# Mutating a nanobody against a bacterial flavodoxin-like protein

Target, a bacterial flavodoxin-like domain-containing protein (possibly one domain of it): MNAIIIVHSLTGTTRKFADRIAGKMKEDGYSVSLTQIETDVPITSGSTRSCAKFSITNLPDITKYDLVLLGGPVWGFSASPVIIACINALGDLQGKKVLPFVTMGFPFKFMGGKPAIGLMSRNAAEKNATILPGFIVSKLFHDIKNDMDKAAVLISSLLKPTQWQNKNSIT

Starting nanobody (VHH): QVQLQESGGGLVQPGGSLRLSCAASGSVSSIDGTGWYRQPPGKQREWVATIIKSGGTYYADSVKGRFAISRDNAKNTVYLQMNDLKPEDTAVYYCNASTGDDQSWGQGTQVTVSS

Predicted structure:
């Protein structure tokens, strides 16, 4: 099963989460590619409301991937505009399974994490993707490294080929 | 990149009131929300209240009805009005600004509730 992880990361926190997911998935036998989204102009959390004009300069071709993992920071109590623009630029996601993941600076999932997952999921679903459960990791009051590792284990287990997909009805 | 300065701490008798201030400087446009946290003697830091950019407010159960968080956007300052103070409110109070998936802490201000 071929997977791609596409991540927007300004501070490096979301990229570290993506790296841990990729590492665990590769250990468990997945073919995993990782792309960190780049833009032609800098985009920061303060620009989320401006609808700033920008272009993604390294949008990957996802044609050969069955699994698309989409990661970004929680900005403005919601998803990063860069990862949302990425989802919309990818085009039709028919036949793709999409897993959103986010990192945030607020202590509780309802403080931006859940809204961010919701927005990413809705945008991907409008592109005909099958939406998998999203993952939220918080920097505040958490052992973020441990939480990233726990999430990576759960993500890899959820996506395991054949054997576990046929038994997904057990959980 | 965001600097925070707390003020307004002090010694107060039970039932009294204090108002804490958290003044922000630097890249203040990047702040998504500001919260108050406290560390009681010998305990871990715990959440108290948060105000987000849209104006929404959130409180820990232990302070609901007694504490009020507010913001003055012109001064880039967040306030915590603490009423009906109790000995268990004794702690170092910290301001925290959430800036995307990152954060900035102030240095803390001591609040002591004692007769």

The site consists mostly of target loops, with an aromatic stretch (Trp75, Phe77, Phe106, Phe108, Phe110), a threonine-rich patch (Thr11, Thr13, Thr103) and the segment Lys139, Leu140, Phe141. The nanobody meets it with all three CDRs and part of its framework.

Every structure here is computed, and every call on binding comes from a prediction of the interface, not a measurement. Numbering runs sequentially along each chain and follows no antibody scheme. All mutations are in the nanobody, and each round is compared with the template, the best design so far.

## Round 1: T50P

Thr50 in CDR2 lightly touches the target's Phe106 and Met111. With proline, predicted binding is much weaker, and no reliable pose emerges. Proline lacks a backbone NH and may distort the strand leading into CDR2. The starting design remains the template.

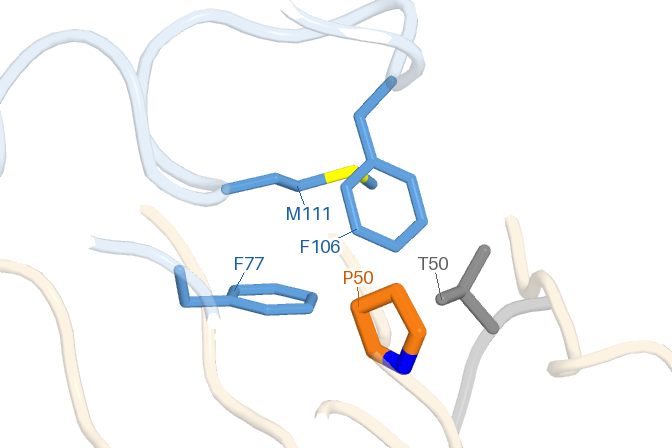
T50P beside target Phe77, Phe106 and Met111, with the old side chain gray, the new one orange and target residues blue. Dashes in these pictures mark polar contacts in a single prediction; the description keeps to bonds found in a majority of the models.

## Round 2: S29K

Ser29 in CDR1 only grazes target Gly46. Predicted binding is essentially unchanged, and the mutation is not kept. Lysine makes the same faint contact, so its long, charged side chain probably lies in solvent.

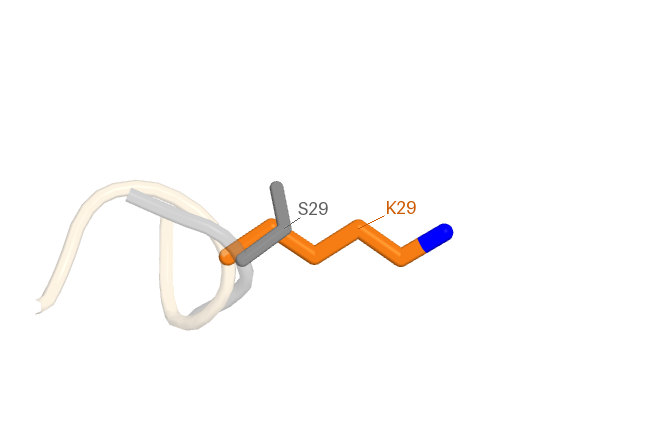
S29K, with no target residue near enough to be drawn.

## Round 3: S30G + S98N

Ser30 in CDR1 has a backbone hydrogen bond to target Ser45, and Ser98 in CDR3 rests on target Phe106. The pair leaves predicted binding about level, so the template stays.

Gly30 loses the hydrogen bond, while Asn98 lies against both Gly105 and Phe106. Elsewhere, nanobody Thr50 settles on Met111, Asp101 forms a backbone hydrogen bond with Lys139, and Gln103 bonds to the Gly105 backbone. The gains and the loss may cancel.

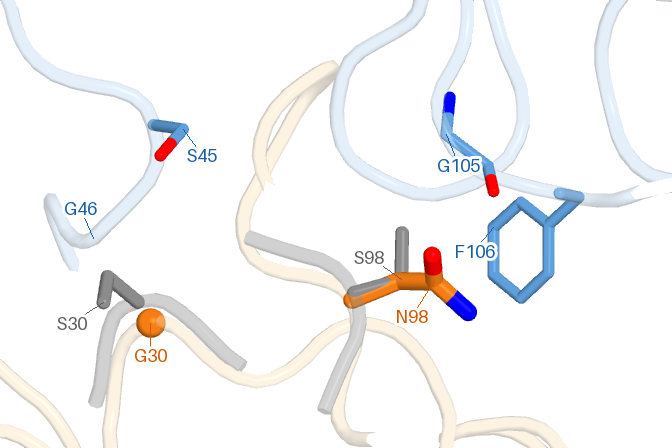
S30G + S98N with target Ser45, Gly46, Gly105 and Phe106.

## Round 4: S30T + D32E

Both positions are in CDR1. Ser30 bonds to target Ser45, while Asp32 hydrogen-bonds to the backbone of target Gly76 and sits against that residue and Phe106. Predicted binding is weaker, the pose is uncertain, and the pair is dropped. Glutamate's extra carbon may carry the carboxylate past Gly76, though the branched threonine could also contribute.

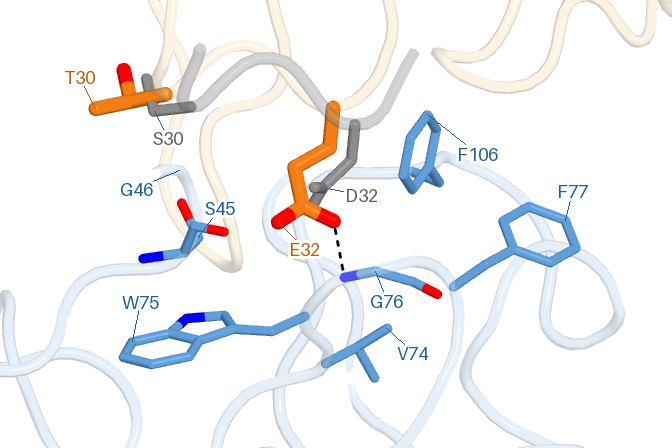
S30T + D32E with target Ser45, Gly76 and Phe106.

## Round 5: N96W + D101Y

In CDR3, Asn96 brushes target Leu140. Asp101 hydrogen-bonds to target Thr11, Thr14 and Thr103 and lies against Pro73 and Met104. The variant is predicted to bind much more weakly and is discarded. It has no dependable pose, but lost threonine bonds and crowding by either large ring are plausible causes.

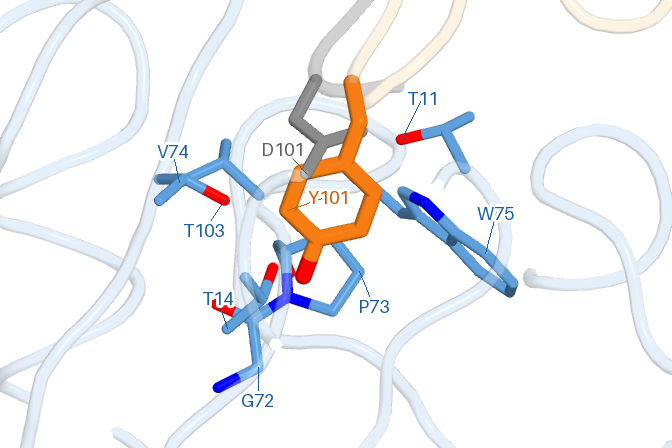
D101Y, laid onto the template's pose, with target Thr11, Thr14, Pro73 and Thr103.

## Round 6: S30D + G100K

Ser30 holds its backbone bond to target Ser45, and Gly100 in CDR3 skims target Ser45, Val74, Trp75 and Gly105. Predicted binding falls sharply, with no clear docking, and the template stands. Lysine may not fit where glycine passes so near the target, although the new charge at position 30 cannot be ruled out.

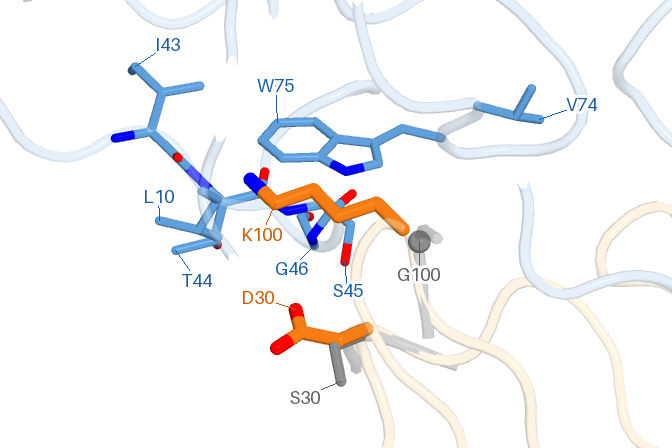
S30D + G100K, laid onto the template's pose, with target Ser45, Gly46, Val74 and Trp75.

## Round 7: D101A

This mutation trims Asp101, the partner of target Thr11, Thr14 and Thr103, to a methyl group. Predicted binding is far weaker, and alanine is not kept. The complex cannot be modelled with confidence, probably because the aspartate's hydrogen bonds disappear and nothing makes up for them.

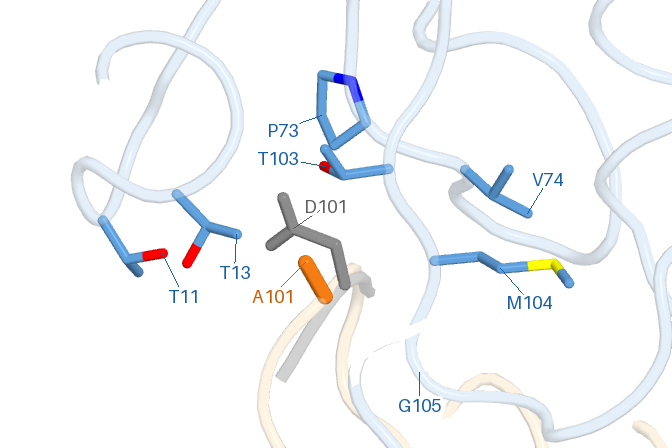
D101A with target Thr11, Pro73, Thr103 and Met104.

## Round 8: G100P

Gly100 makes only glancing contact with the target around Val74 and Trp75. Proline gives much weaker predicted binding and no trustworthy pose, so glycine stays. Together with round 6, this suggests that CDR3 needs glycine's small size or backbone freedom here.

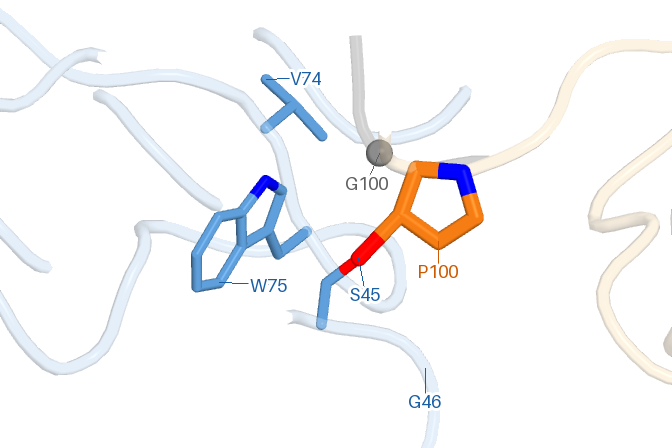
G100P with target Ser45, Gly46, Val74 and Trp75.

## Round 9: T50S + I52F

In CDR2, Thr50 grazes target Phe106 and Met111, and Ile52 nestles against target Phe77 and Phe106. Predicted binding weakens, the placement is unreliable, and neither mutation is retained. A rigid ring may fit between the target's phenylalanines less well than isoleucine, but the loss of threonine's methyl group could matter too.

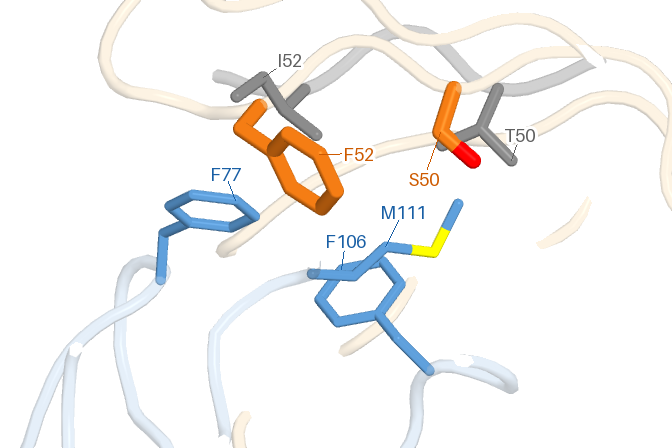
T50S + I52F with target Phe77, Phe106 and Met111.

## Round 10: D32N + D101W

Both aspartates make hydrogen bonds, Asp32 to the target's Gly76 backbone and Asp101 to its threonines. Replacing them makes predicted binding much weaker, and the template is unchanged. Polar anchors in CDR1 and CDR3 are altered at once, and without a credible pose their effects cannot be separated.

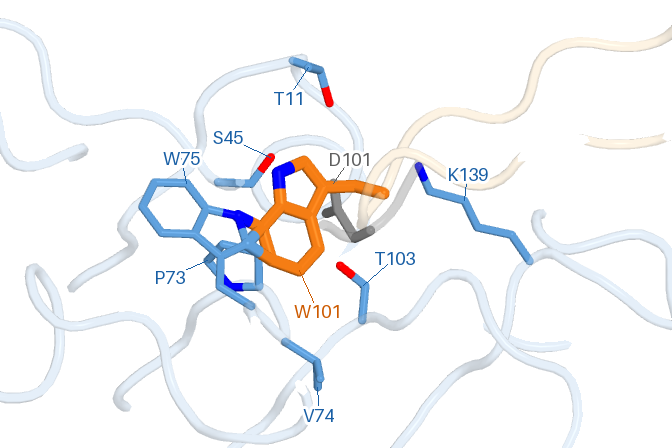
D101W with target Thr11, Pro73, Trp75 and Thr103.

## Round 11: I52F + S98W

Ile52 and Ser98 both contact target Phe106, and Ile52 also reaches Phe77. Much weaker predicted binding rules out the pair, and no convincing pose is found. Adding two large rings around Phe106 may overfill the space, though neither is tested alone.

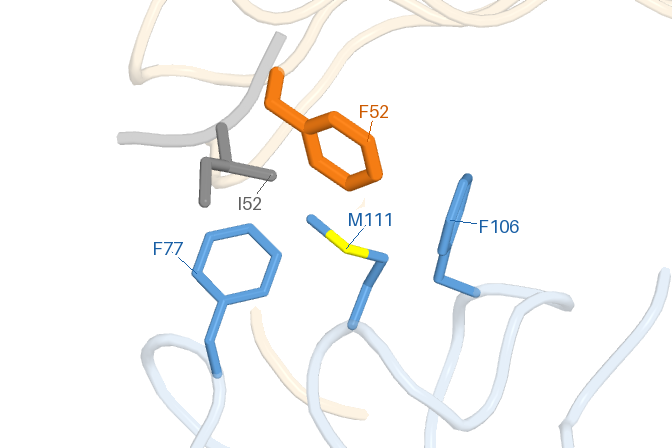
I52F with target Phe77, Phe106 and Met111.

## Round 12: G33E

Gly33 in CDR1 just reaches target Phe106. With glutamate, predicted binding drops steeply and the docking is uncertain, so the starting design is still the template. The likely cost is forcing a long, charged side chain against a hydrophobic surface.

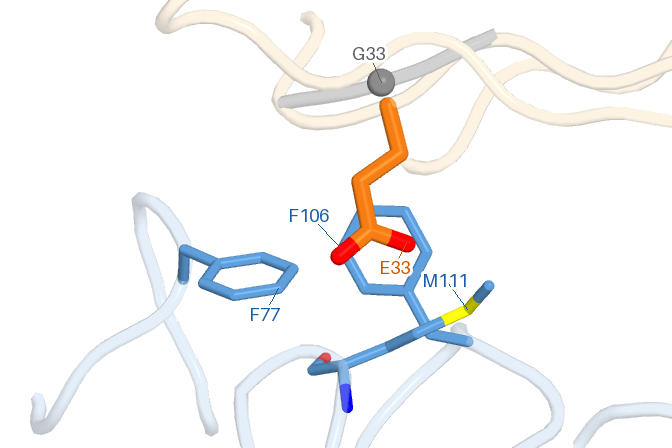
G33E, laid onto the template's pose, with target Phe77, Phe106 and Met111.

## Round 13: Q103S

Gln103 in CDR3 leans on target Leu140. Predicted binding is stronger, and this variant becomes the template.

Serine itself only brushes Gly105 and Leu140, and the new contacts arise around it. Nanobody Tyr37 meets target Pro107, Asn96 closes onto Leu140, and Gly100 forms a backbone-to-backbone hydrogen bond with Gly105. The smaller, neutral side chain probably lets CDR3 sit closer.

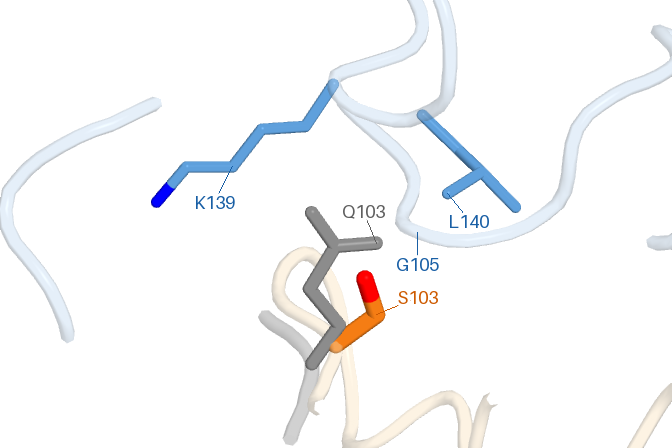
Q103S with target Gly105, Lys139 and Leu140.

## Round 14: D101I

In the new template, Asp101 still bonds to the target's threonines and contacts Pro73 and Met104. Isoleucine makes predicted binding much weaker and is not adopted. No stable placement is predicted, which suggests that hydrophobic bulk at this position cannot by itself replace the hydrogen bonds.

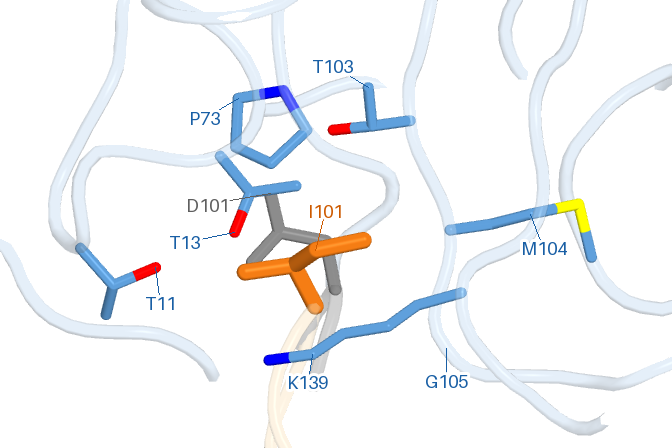
D101I with target Thr11, Thr13, Thr103 and Met104.

## Round 15: K53Q + S103D

Lys53 in CDR2 has slight contact with target Gly46, as Ser103 does with target Gly105 and Leu140. The pair is predicted to bind far more weakly, lacks a reliable pose and is set aside. Such light contacts do not explain the drop. A carboxylate beside Leu140 may be costly, as may the lost positive charge.

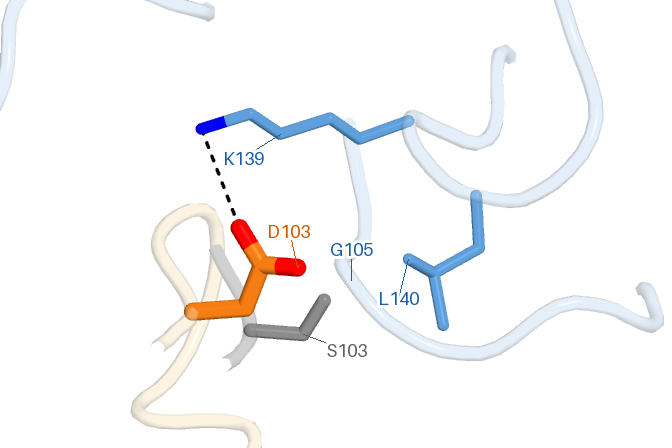
S103D with target Gly105, Lys139 and Leu140.

## Round 16: S98I + D101I

In the template, Ser98 hydrogen-bonds to the target's Gly105 backbone and rests on Phe106, while Asp101 bonds to Thr11, Thr14 and Thr103. Predicted binding strengthens, and both mutations join Q103S in the template.

Ile98 lies against Gly105 and Phe106, and Ile101 fits among Thr13, Thr103, Met104 and Lys139. Hydrophobic packing has replaced the hydrogen bonds at both positions. D101I alone was much weaker in the round 14 prediction, so Ile98 is what makes it viable, perhaps by seating the loop on Phe106. Whether S98I would help alone is untested.

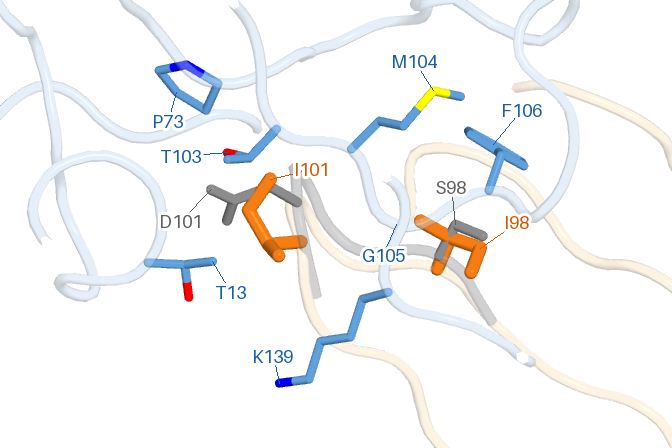
S98I + D101I with target Thr13, Thr103, Met104, Gly105, Phe106 and Lys139.

## Round 17: I101F

Ile101 contacts target Thr13, Thr103, Met104 and Lys139. Predicted binding is weaker with phenylalanine, so isoleucine stays.

The ring still meets Thr13, Thr103 and Met104, and the contact with Lys139 becomes a backbone hydrogen bond. However, nanobody Asp32 loses its bond to Gly76. The larger residue may shift the nanobody enough to loosen CDR1.

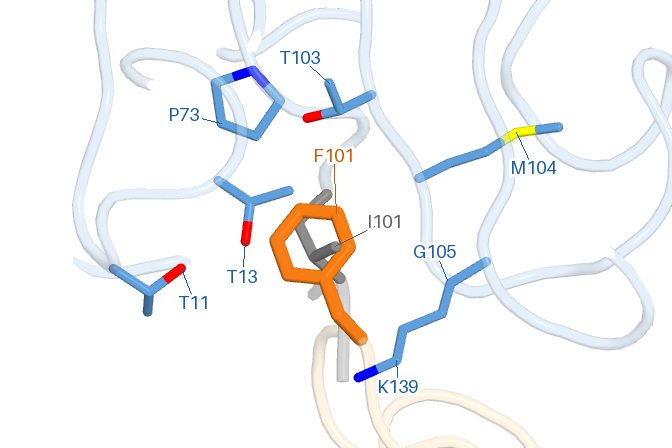
I101F with target Thr13, Thr103, Met104 and Lys139.

## Round 18: D32N

Asp32 hydrogen-bonds to the target's Gly76 backbone and lies against Phe106. Asparagine gives far weaker predicted binding, with no well-defined pose, and is rejected. The two side chains are almost the same size, so the charge probably matters: a carboxylate is the better acceptor for a backbone NH.

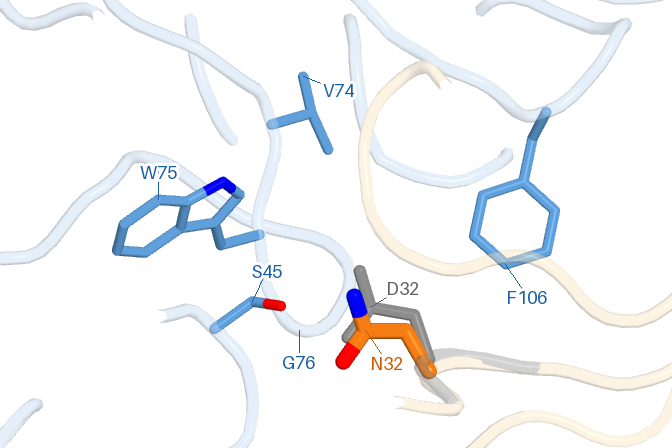
D32N, laid onto the template's pose, with target Trp75, Gly76 and Phe106.

## The final design

The best design is the round 16 template, carrying S98I + D101I + Q103S. Its predicted binding is much stronger than that of the starting nanobody, although confidence in the modelled interface is only moderate.

Final sequence: QVQLQESGGGLVQPGGSLRLSCAASGSVSSIDGTGWYRQPPGKQREWVATIIKSGGTYYADSVKGRFAISRDNAKNTVYLQMNDLKPEDTAVYYCNAITGIDSSWGQGTQVTVSS

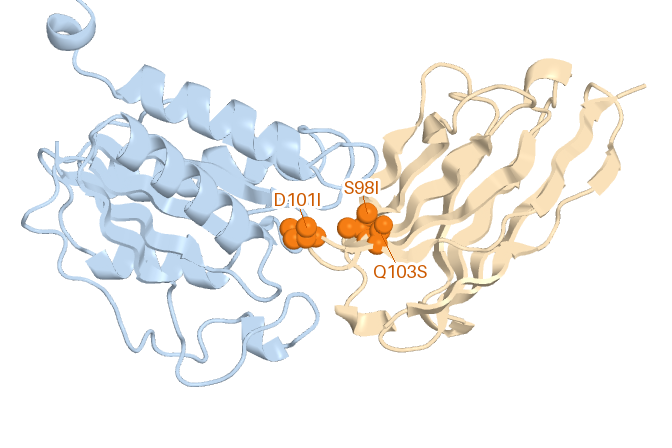
The final complex, with the target pale blue, the nanobody pale orange and the side chains that differ from the start as orange spheres.

## What this target wants from a binder

The predictions favor mid-sized hydrophobic side chains on the target's loops. Nanobody Ile52 and Ile98 both contact Phe106, while Ile101 covers Thr13, Thr103 and Met104. Isoleucine at 101 is favored only alongside Ile98. With serine at 98, aspartate is the best residue tried at 101. A small, neutral serine suits position 103.

Two acidic residues anchor the final model: Asp32 at the target's Gly76 backbone, where even asparagine is disfavored, and Asp102 in an untested salt bridge with Lys139. The other main contacts are also untested. Nanobody Tyr37, Arg45 and Trp105 cover the target's Leu140 and Phe141 between them, Trp47 meets Phe108 and Met111, and Tyr58 meets Phe77 and Phe110.

The predictions favor keeping Gly33 and Gly100 and avoiding proline at 50 or 100, even though these positions start with only light contacts. Position 29 tolerates lysine without gain. Despite the target's aromatic surface, every variant that adds an aromatic ring, at 52, 96, 98 or 101, is predicted to bind more weakly, although only I101F isolates that change.